Client: A tryptophan, with its broad indole ring, is the most distinctive residue at this site on the peptidase inhibitor family I36 protein from Amycolatopsis xylanica. My binder is a nanobody, numbered sequentially rather than by an antibody scheme.

Target: MAGMAGTSNATEAQSAWSCDGDACIRVVPDGGATTFDMHGCNHKVCVNVTGNSSSYKTSGYYSGSNRFYGHVNVWGPGGMWVEGKDSAYPGVAGVGRGSGQTCAEGWEWTGSGYVSVGLPCQNL

Starting nanobody: EVQLVESGGGLVQAGGSLRLSCVASGIIIRRRPMAWYRQPPGNERDWVATIYKGSTNYADSVKGRFTVSRDNAKNTLYLQMNSLEPEDTATYYCWDPHSKIWGQGTLVTVSS

Modelled complex:
Amino acid sequence: MAGMAGTSNATEAQSAWSCDGDACIRVVPDGGATTFDMHGCNHKVCVNVTGNSSSYKTSGYYSGSNRFYGHVNVWGPGGMWVEGKDSAYPGVAGVGRGSGQTCAEGWEWTGSGYVSVGLPCQNL
Amino acid sequence: EVQLVESGGGLVQAGGSLRLSCVASGIIIRRRPMAWYRQPPGNERDWVATIYKGSTNYADSVKGRFTVSRDNAKNTLYLQMNSLEPEDTATYYCWDPHSKIWGQGTLVTVSS
Repeated sequence: MAGMAGTSNATEAQSAWSCDGDACIRVVPDGGATTFDMHGCNHKVCVNVTGNSSSYKTSGYYSGSNRFYGHVNVWGPGGMWVEGKDSAYPGVAGVGRGSGQTCAEGWEWTGSGYVSVGLPCQNL
Repeated sequence: EVQLVESGGGLVQAGGSLRLSCVASGIIIRRRPMAWYRQPPGNERDWVATIYKGSTNYADSVKGRFTVSRDNAKNTLYLQMNSLEPEDTATYYCWDPHSKIWGQGTLVTVSS
């Protein structure tokens, strides 16, 4: 559970990121996870999680300040996977259930393909 | 055209192990989410596990006993099933959430 990989706006605290391959998760103390109210960013993408293990909602969005075009996808326990549409300020949300890892991933259009611009995750 | 072909099912005693395979064609599994579902006899399909890049998730009923993995060189998704219980009896399917393609399934029967 090591590694700080994020660059962020002035309001994001320096926090430990743990990455396993391409997926990175913000490691924070578990303060009782029966009701979720989580937020974290990795590079230019942020993820919010609300709800509880019976019905959680994961929202992912582009959080950078530069001109952007691309999309965000979200996934998590219970087979949740939602693909967002390309836009200048993409955001997408999905609902699922269960425990495990939920993530967002942002994809920037370069004119000839997509590049990943962040992959924040939270543990549920 | 996307095709998913499951194999590795069979009859096994409770407490035993099986490894299921799903060979994919028409897609590159490294670059997309892949999932395992199962359908117990007379019931609906239930989500089992998902893998995407370094992220894996499991249904509570299989966590700690099942492991999803992939072999990129063989374009193959795996489900290692340990400590099998009679309640794990089902037809197991792999699923591509992006293309919404199912495989044909492989039957796993766990006897007590």

How do they meet?

Consultant: All structures here, and all gains, losses and ties, are computed rather than measured. The target presents that tryptophan, W81, alongside W75 and a loop containing G78 and G79. The binder's P33 in CDR1 and P97 in CDR3 rest on W81, its framework W47 covers the loop, and its CDR2 reaches target W75, Q101 and E105. The starting design is our first reference, and any mutant predicted to improve on the reference replaces it.

Client: Is S55G+Y58F expected to enhance or reduce affinity?

Consultant: It is expected to reduce it sharply, with no reliable docking. In CDR2, S55 lies against target W75 and hydrogen-bonds to W75 and Q101, while Y58 only grazes target S99. Glycine removes a side chain and may loosen the loop, but either mutation could be responsible.

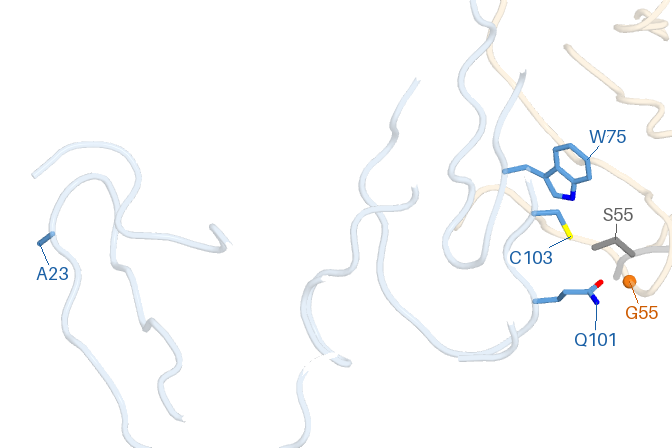
S55G near target W75, Q101 and C103, with the old side chain gray, the new residue orange and target residues blue. Here and below, any dashes link polar atoms that lie close in one sampled model; the discussion ignores those that don't recur across predictions.

Client: Might Y52P+G54P bind more poorly?

Consultant: Yes, far poorer binding is expected, and no clear pose emerges. Binder Y52 contacts both target tryptophans and hydrogen-bonds to E105; G54 has no steady partner. The prolines remove that aromatic ring and restrict the backbone, possibly distorting CDR2.

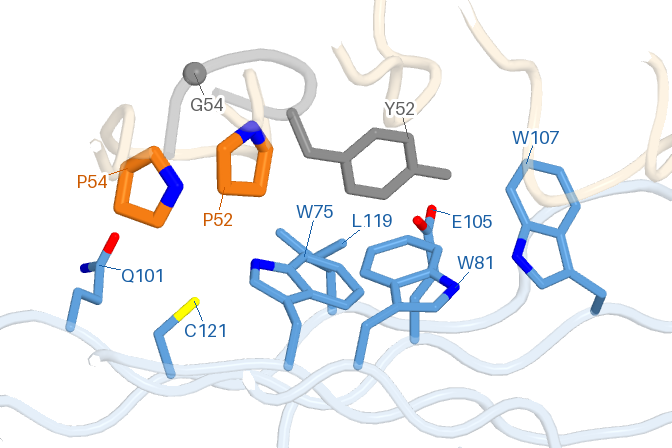
Y52P+G54P with target W75, W81 and E105.

Client: I'm planning to introduce K53T+N57R. What happens to binding?

Consultant: Predicted binding falls steeply, leaving the placement uncertain. Binder K53 forms a salt bridge with target E105, which threonine cannot do. N57 sits against target P77 and Q101 and hydrogen-bonds to the Q101 backbone, where arginine may be too long. Their effects cannot be separated here.

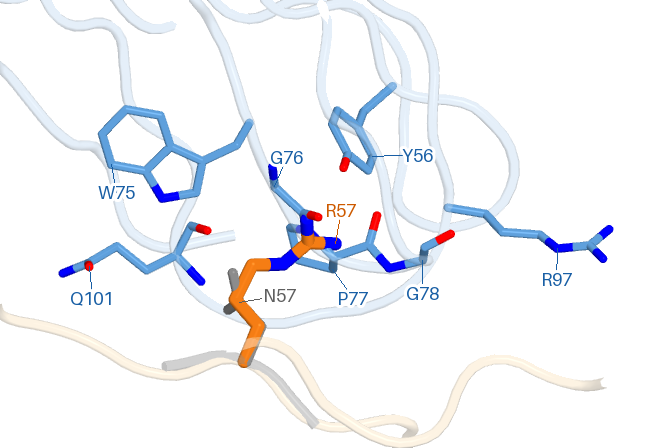
N57R, laid onto the earlier pose, near target W75, P77 and Q101.

Client: Assume H98F is introduced. Is binding predicted to drop?

Consultant: Yes, heavily, and the complex becomes ill-defined. H98 in CDR3 touches target E83 and hydrogen-bonds to it. Phenylalanine keeps a ring but offers the carboxylate no donor, which suggests that this spot needs a polar partner.

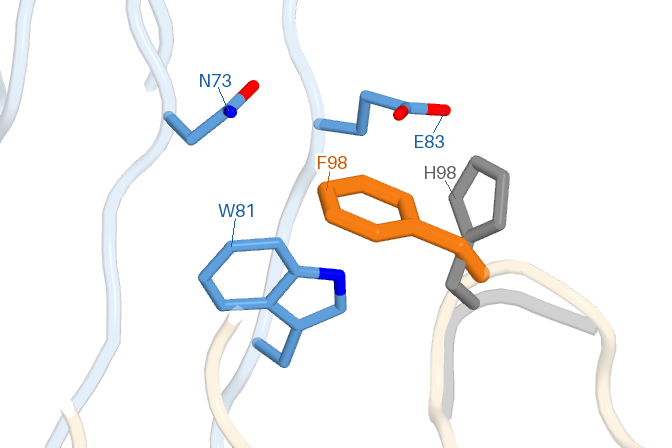
H98F beside target N73, W81 and E83.

Client: Does N57M bind more tightly than the reference?

Consultant: No, modelled binding is much weaker, with no settled arrangement. Methionine could in principle lean on target P77, but it cannot reproduce asparagine's side-chain hydrogen bonding. The link to the Q101 backbone may be what holds this part of CDR2 in place.

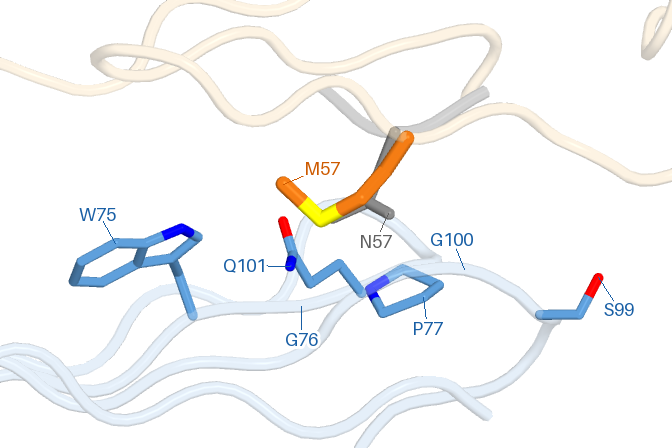
N57M near target P77, G100 and Q101.

Client: Should K53R+S55D raise or lower affinity?

Consultant: It is expected to lower it greatly, and no dependable pose remains. Arginine keeps the charge that pairs with target E105 but changes its shape and reach. Aspartate brings a negative charge next to target W75. Either could upset the fit.

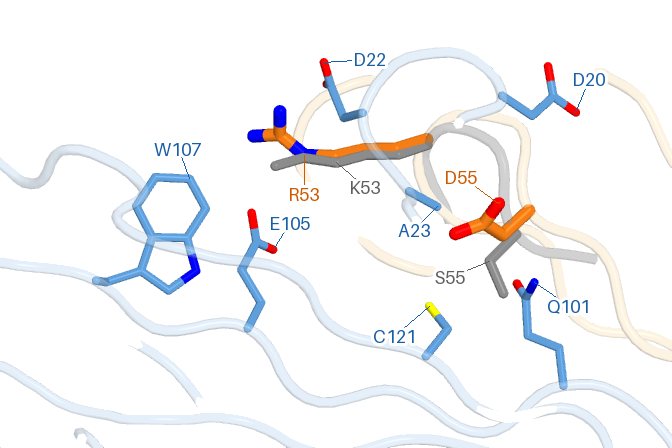
K53R+S55D, laid onto the earlier pose, with target D22, Q101 and E105.

Client: Might Y52F+S55A be a poorer binder?

Consultant: Yes, much poorer in the predictions, which cannot place it convincingly. Each mutation removes just a hydroxyl: Y52's bonds to target E105, and S55's to W75 and Q101. Keeping the ring is not enough in this pair, though which loss matters more is unresolved.

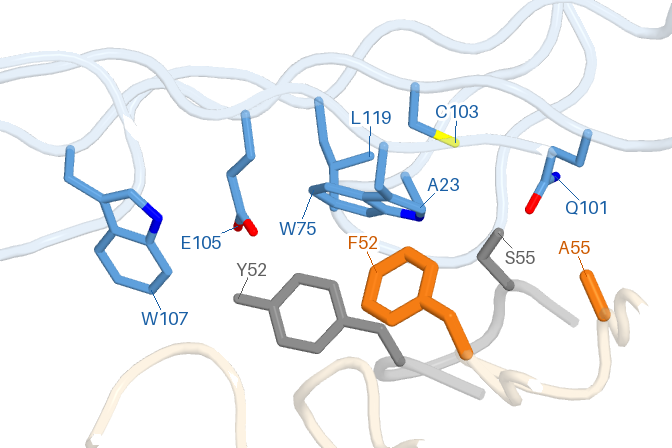
Y52F+S55A among target W75, Q101 and E105.

Client: What happens to binding if I introduce P97Y?

Consultant: Predicted binding increases. Like proline, the tyrosine rests on target W81, and it adds a hydrogen bond to the G79 backbone. Neighboring binder H98 loses its close packing with E83. An aromatic ring plausibly suits the flat indole better than proline does. This mutant becomes the reference.

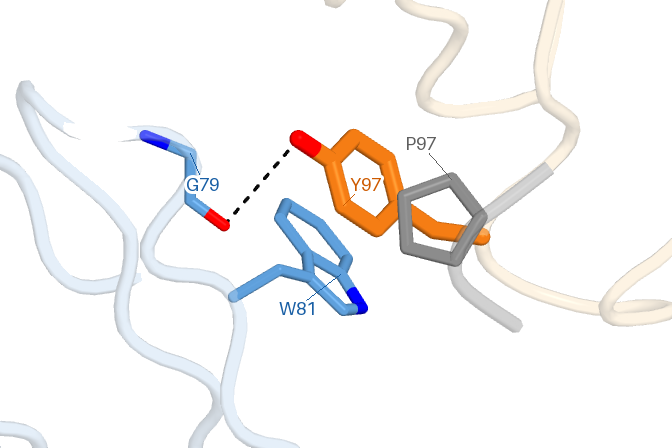
P97Y beside target G79 and W81.

Client: Suppose I add S55T. Does binding drop?

Consultant: No, it is predicted to stay level. Threonine keeps the hydrogen bond to target W75 but gives up serine's packing there and its bond to Q101. Those contacts seem dispensable in this setting. The reference keeps serine.

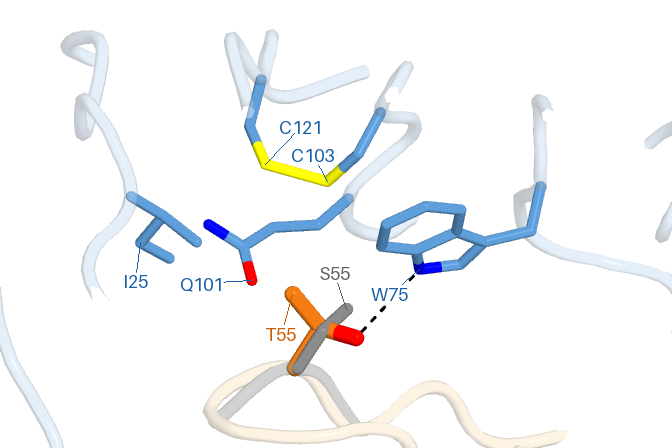
S55T, with the old binder laid onto the new pose, near target W75, Q101 and C103.

Client: Does K53N bind more tightly than the reference?

Consultant: No, computed binding is weaker. The shorter, neutral asparagine loses the salt bridge to target E105 and finds no lasting substitute. Binder S55 also lets go of W75, and Y97 loses its bond to G79. The charge pair may therefore steady the wider interface.

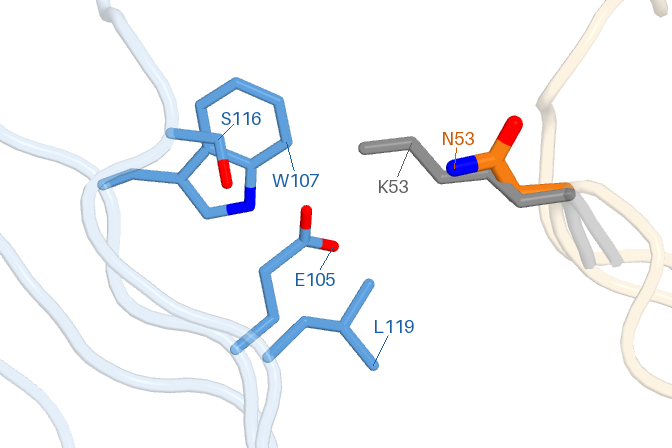
K53N near target E105, W107 and S116.

Client: Is N57K expected to help or hurt affinity?

Consultant: It is expected to hurt badly, leaving no credible docking. Lysine can donate hydrogen bonds, but it is long and charged. The space by target P77 and the Q101 backbone appears better suited to a short, neutral amide.

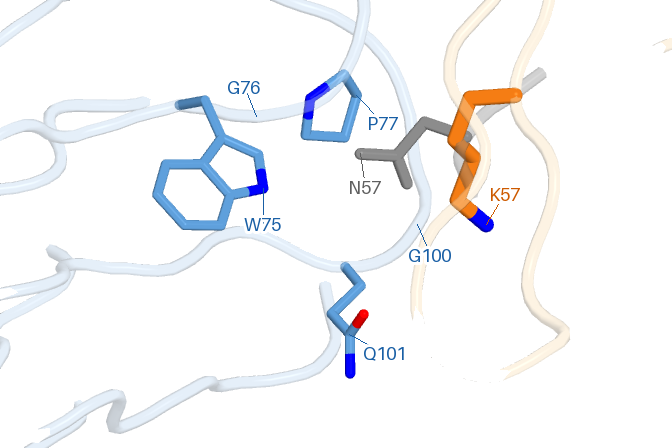
N57K beside target G76, P77 and Q101.

Client: Might T50Y+Y97S bind more poorly?

Consultant: Yes, a large loss is expected, with the orientation unresolved. T50 in CDR2 only brushes target G79, and a bulky tyrosine might crowd that loop. Serine at binder position 97 meanwhile removes the ring that lies on W81 and bonds to G79. Either or both could explain it.

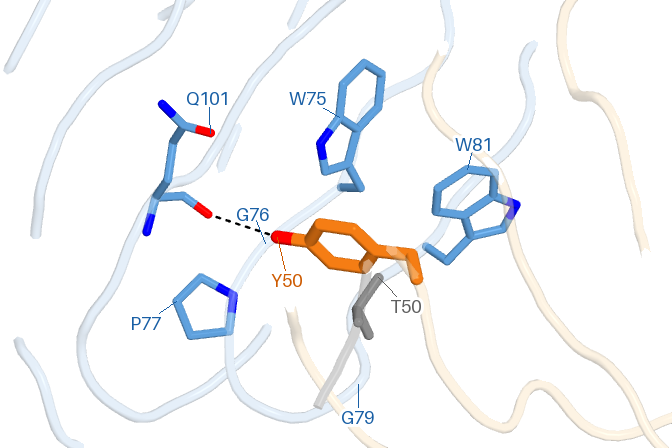
T50Y near target P77, G79 and W81.

Client: I'm considering N57D+Y97I. What happens to binding?

Consultant: It decreases drastically in the predictions, and no firm pose is found. Aspartate matches asparagine's size but trades its donor group for a negative charge near the target's Q101 backbone. Isoleucine offers W81 a branched chain in place of tyrosine's flat ring. The pair leaves their shares unknown.

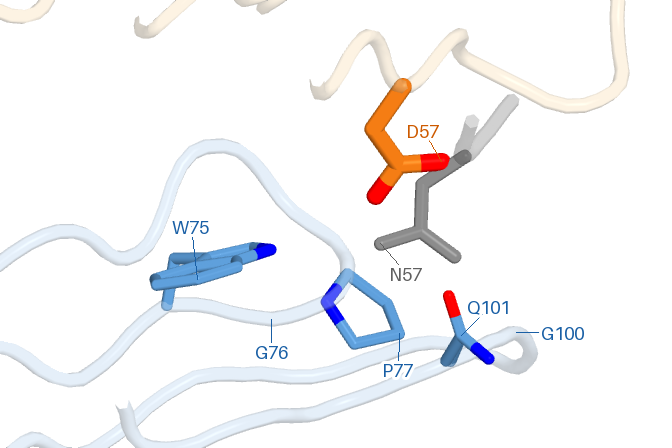
N57D with target P77, G100 and Q101.

Client: With S55Q, is binding predicted to fall?

Consultant: No, it is predicted to hold about steady. Glutamine still hydrogen-bonds to target W75, while serine's other contacts and the bond from binder Y97 to G79 disappear. There seems to be room for a longer side chain, but the reference stays as it is.

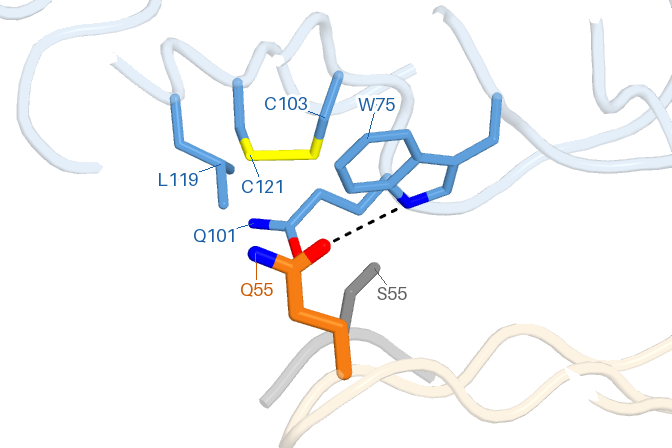
S55Q near target W75, Q101 and C103.

Client: Does P33G+S55I bind more tightly than the reference?

Consultant: Yes, it is predicted to bind more tightly. Glycine at binder position 33 all but withdraws from target W81. I55 gives up serine's hydrogen bonds and nestles against target Q101 and C103. Binder H98 regains its packing on E83, while Y97 loses its bond to G79. Nonpolar contact by isoleucine is a plausible benefit, but neither mutation is tested alone. Both join P97Y in the new reference.

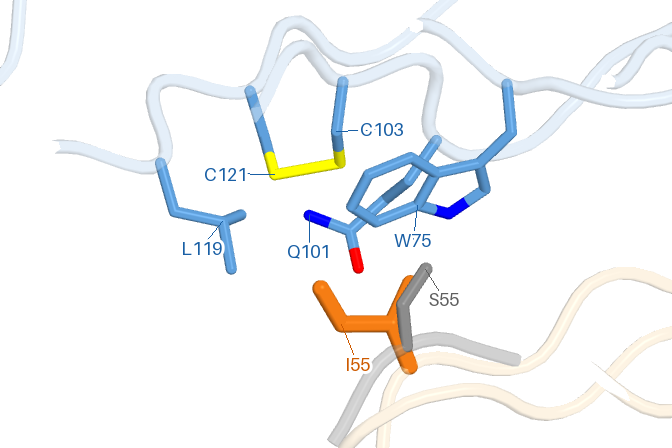
S55I beside target W75, Q101 and C103.

Client: Would Y52D+Y58S strengthen or weaken binding?

Consultant: It is expected to weaken it severely, with no trustworthy placement. Binder Y52 lies against target W75, W81 and E105. Aspartate removes the ring and could repel E105, making it the likelier cause, since Y58 scarcely reaches target S99. That remains an inference from a double mutant.

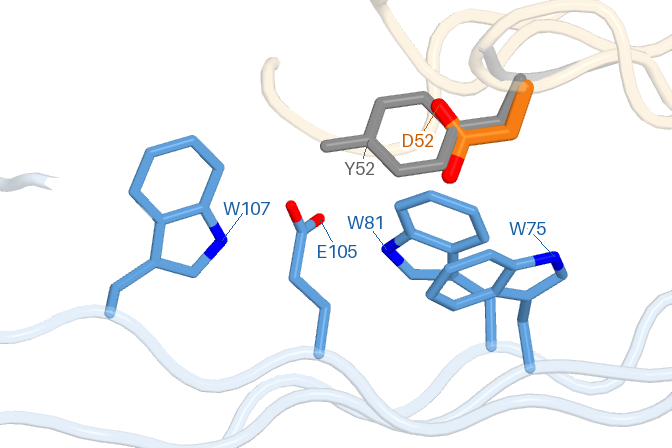
Y52D, laid onto the earlier pose, among target W75, W81 and E105.

Client: Might G33M+I55R bind less well?

Consultant: Yes, poorer binding is expected. M33 reaches target W75 and W81, and R55 hydrogen-bonds to Q101 while exchanging contact with C103 for C121. Binder D60 and Y97 regain bonds to S99 and G79, respectively. However, binder Y52 comes off W81, and H98 loses its hold on E83. Methionine may crowd the tryptophans, though arginine could contribute too. New contacts apparently need not repay the ones they displace.

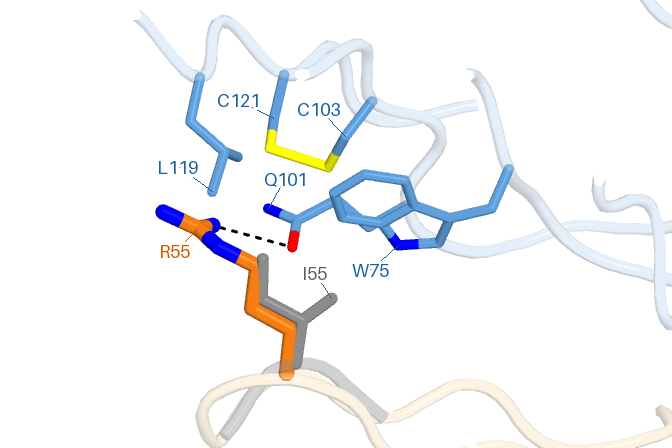
I55R near target Q101, C103 and C121.

Client: What happens to binding with Y52R+K53V?

Consultant: Predicted binding drops a long way, and the docking is uncertain. Arginine replaces the ring that meets both target tryptophans, and valine cannot form K53's salt bridge to E105. Moving the positive charge one position along evidently does not make up for these changes.

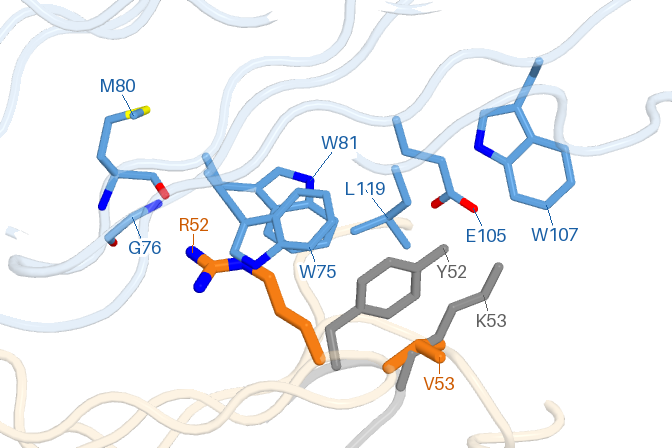
Y52R+K53V, laid onto the earlier pose, with target W75, W81 and E105.

Client: Which design comes out best overall?

Consultant: The one carrying P33G+S55I+P97Y. It is predicted to bind far better than the start, with a well-defined interface.

Final nanobody: EVQLVESGGGLVQAGGSLRLSCVASGIIIRRRGMAWYRQPPGNERDWVATIYKGITNYADSVKGRFTVSRDNAKNTLYLQMNSLEPEDTATYYCWDYHSKIWGQGTLVTVSS

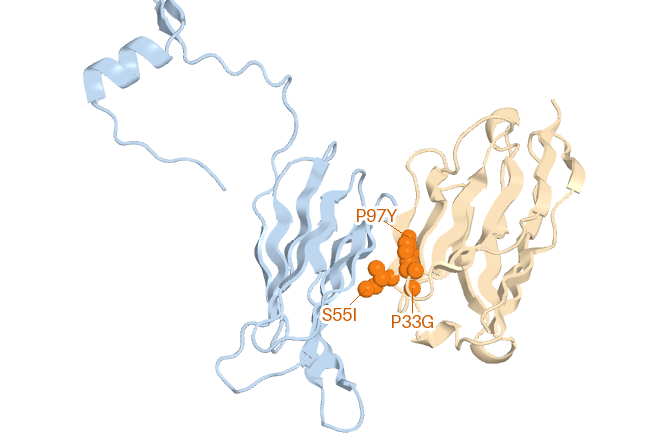
The whole final complex, with the target pale blue, the binder pale orange and the side chains that differ from the start as orange spheres.

Client: So what does this target want from a binder?

Consultant: The predictions favor aromatic rings around its tryptophans: binder Y52 against W75 and W81, and Y97 against W81 and G79. They also favor partners for its glutamates, with binder K53 and the Y52 hydroxyl meeting E105, and H98 meeting E83. Binder N57 supplies a compact, neutral amide for the Q101 backbone. The framework contributes W47 over target P77 to G79 and K63 bonding to S99, though neither is mutated here.

Binder position 55 is more tolerant. Serine, threonine and glutamine are predicted to be comparable, and isoleucine against target Q101 and C103 is favored when paired with glycine at binder position 33.

The predictions argue against lengthening or charging N57, removing the charge of K53, or making H98 nonpolar. Replacing either tyrosine, or adding bulk at binder position 33 or 50, also looks risky, although that evidence comes only from paired mutations.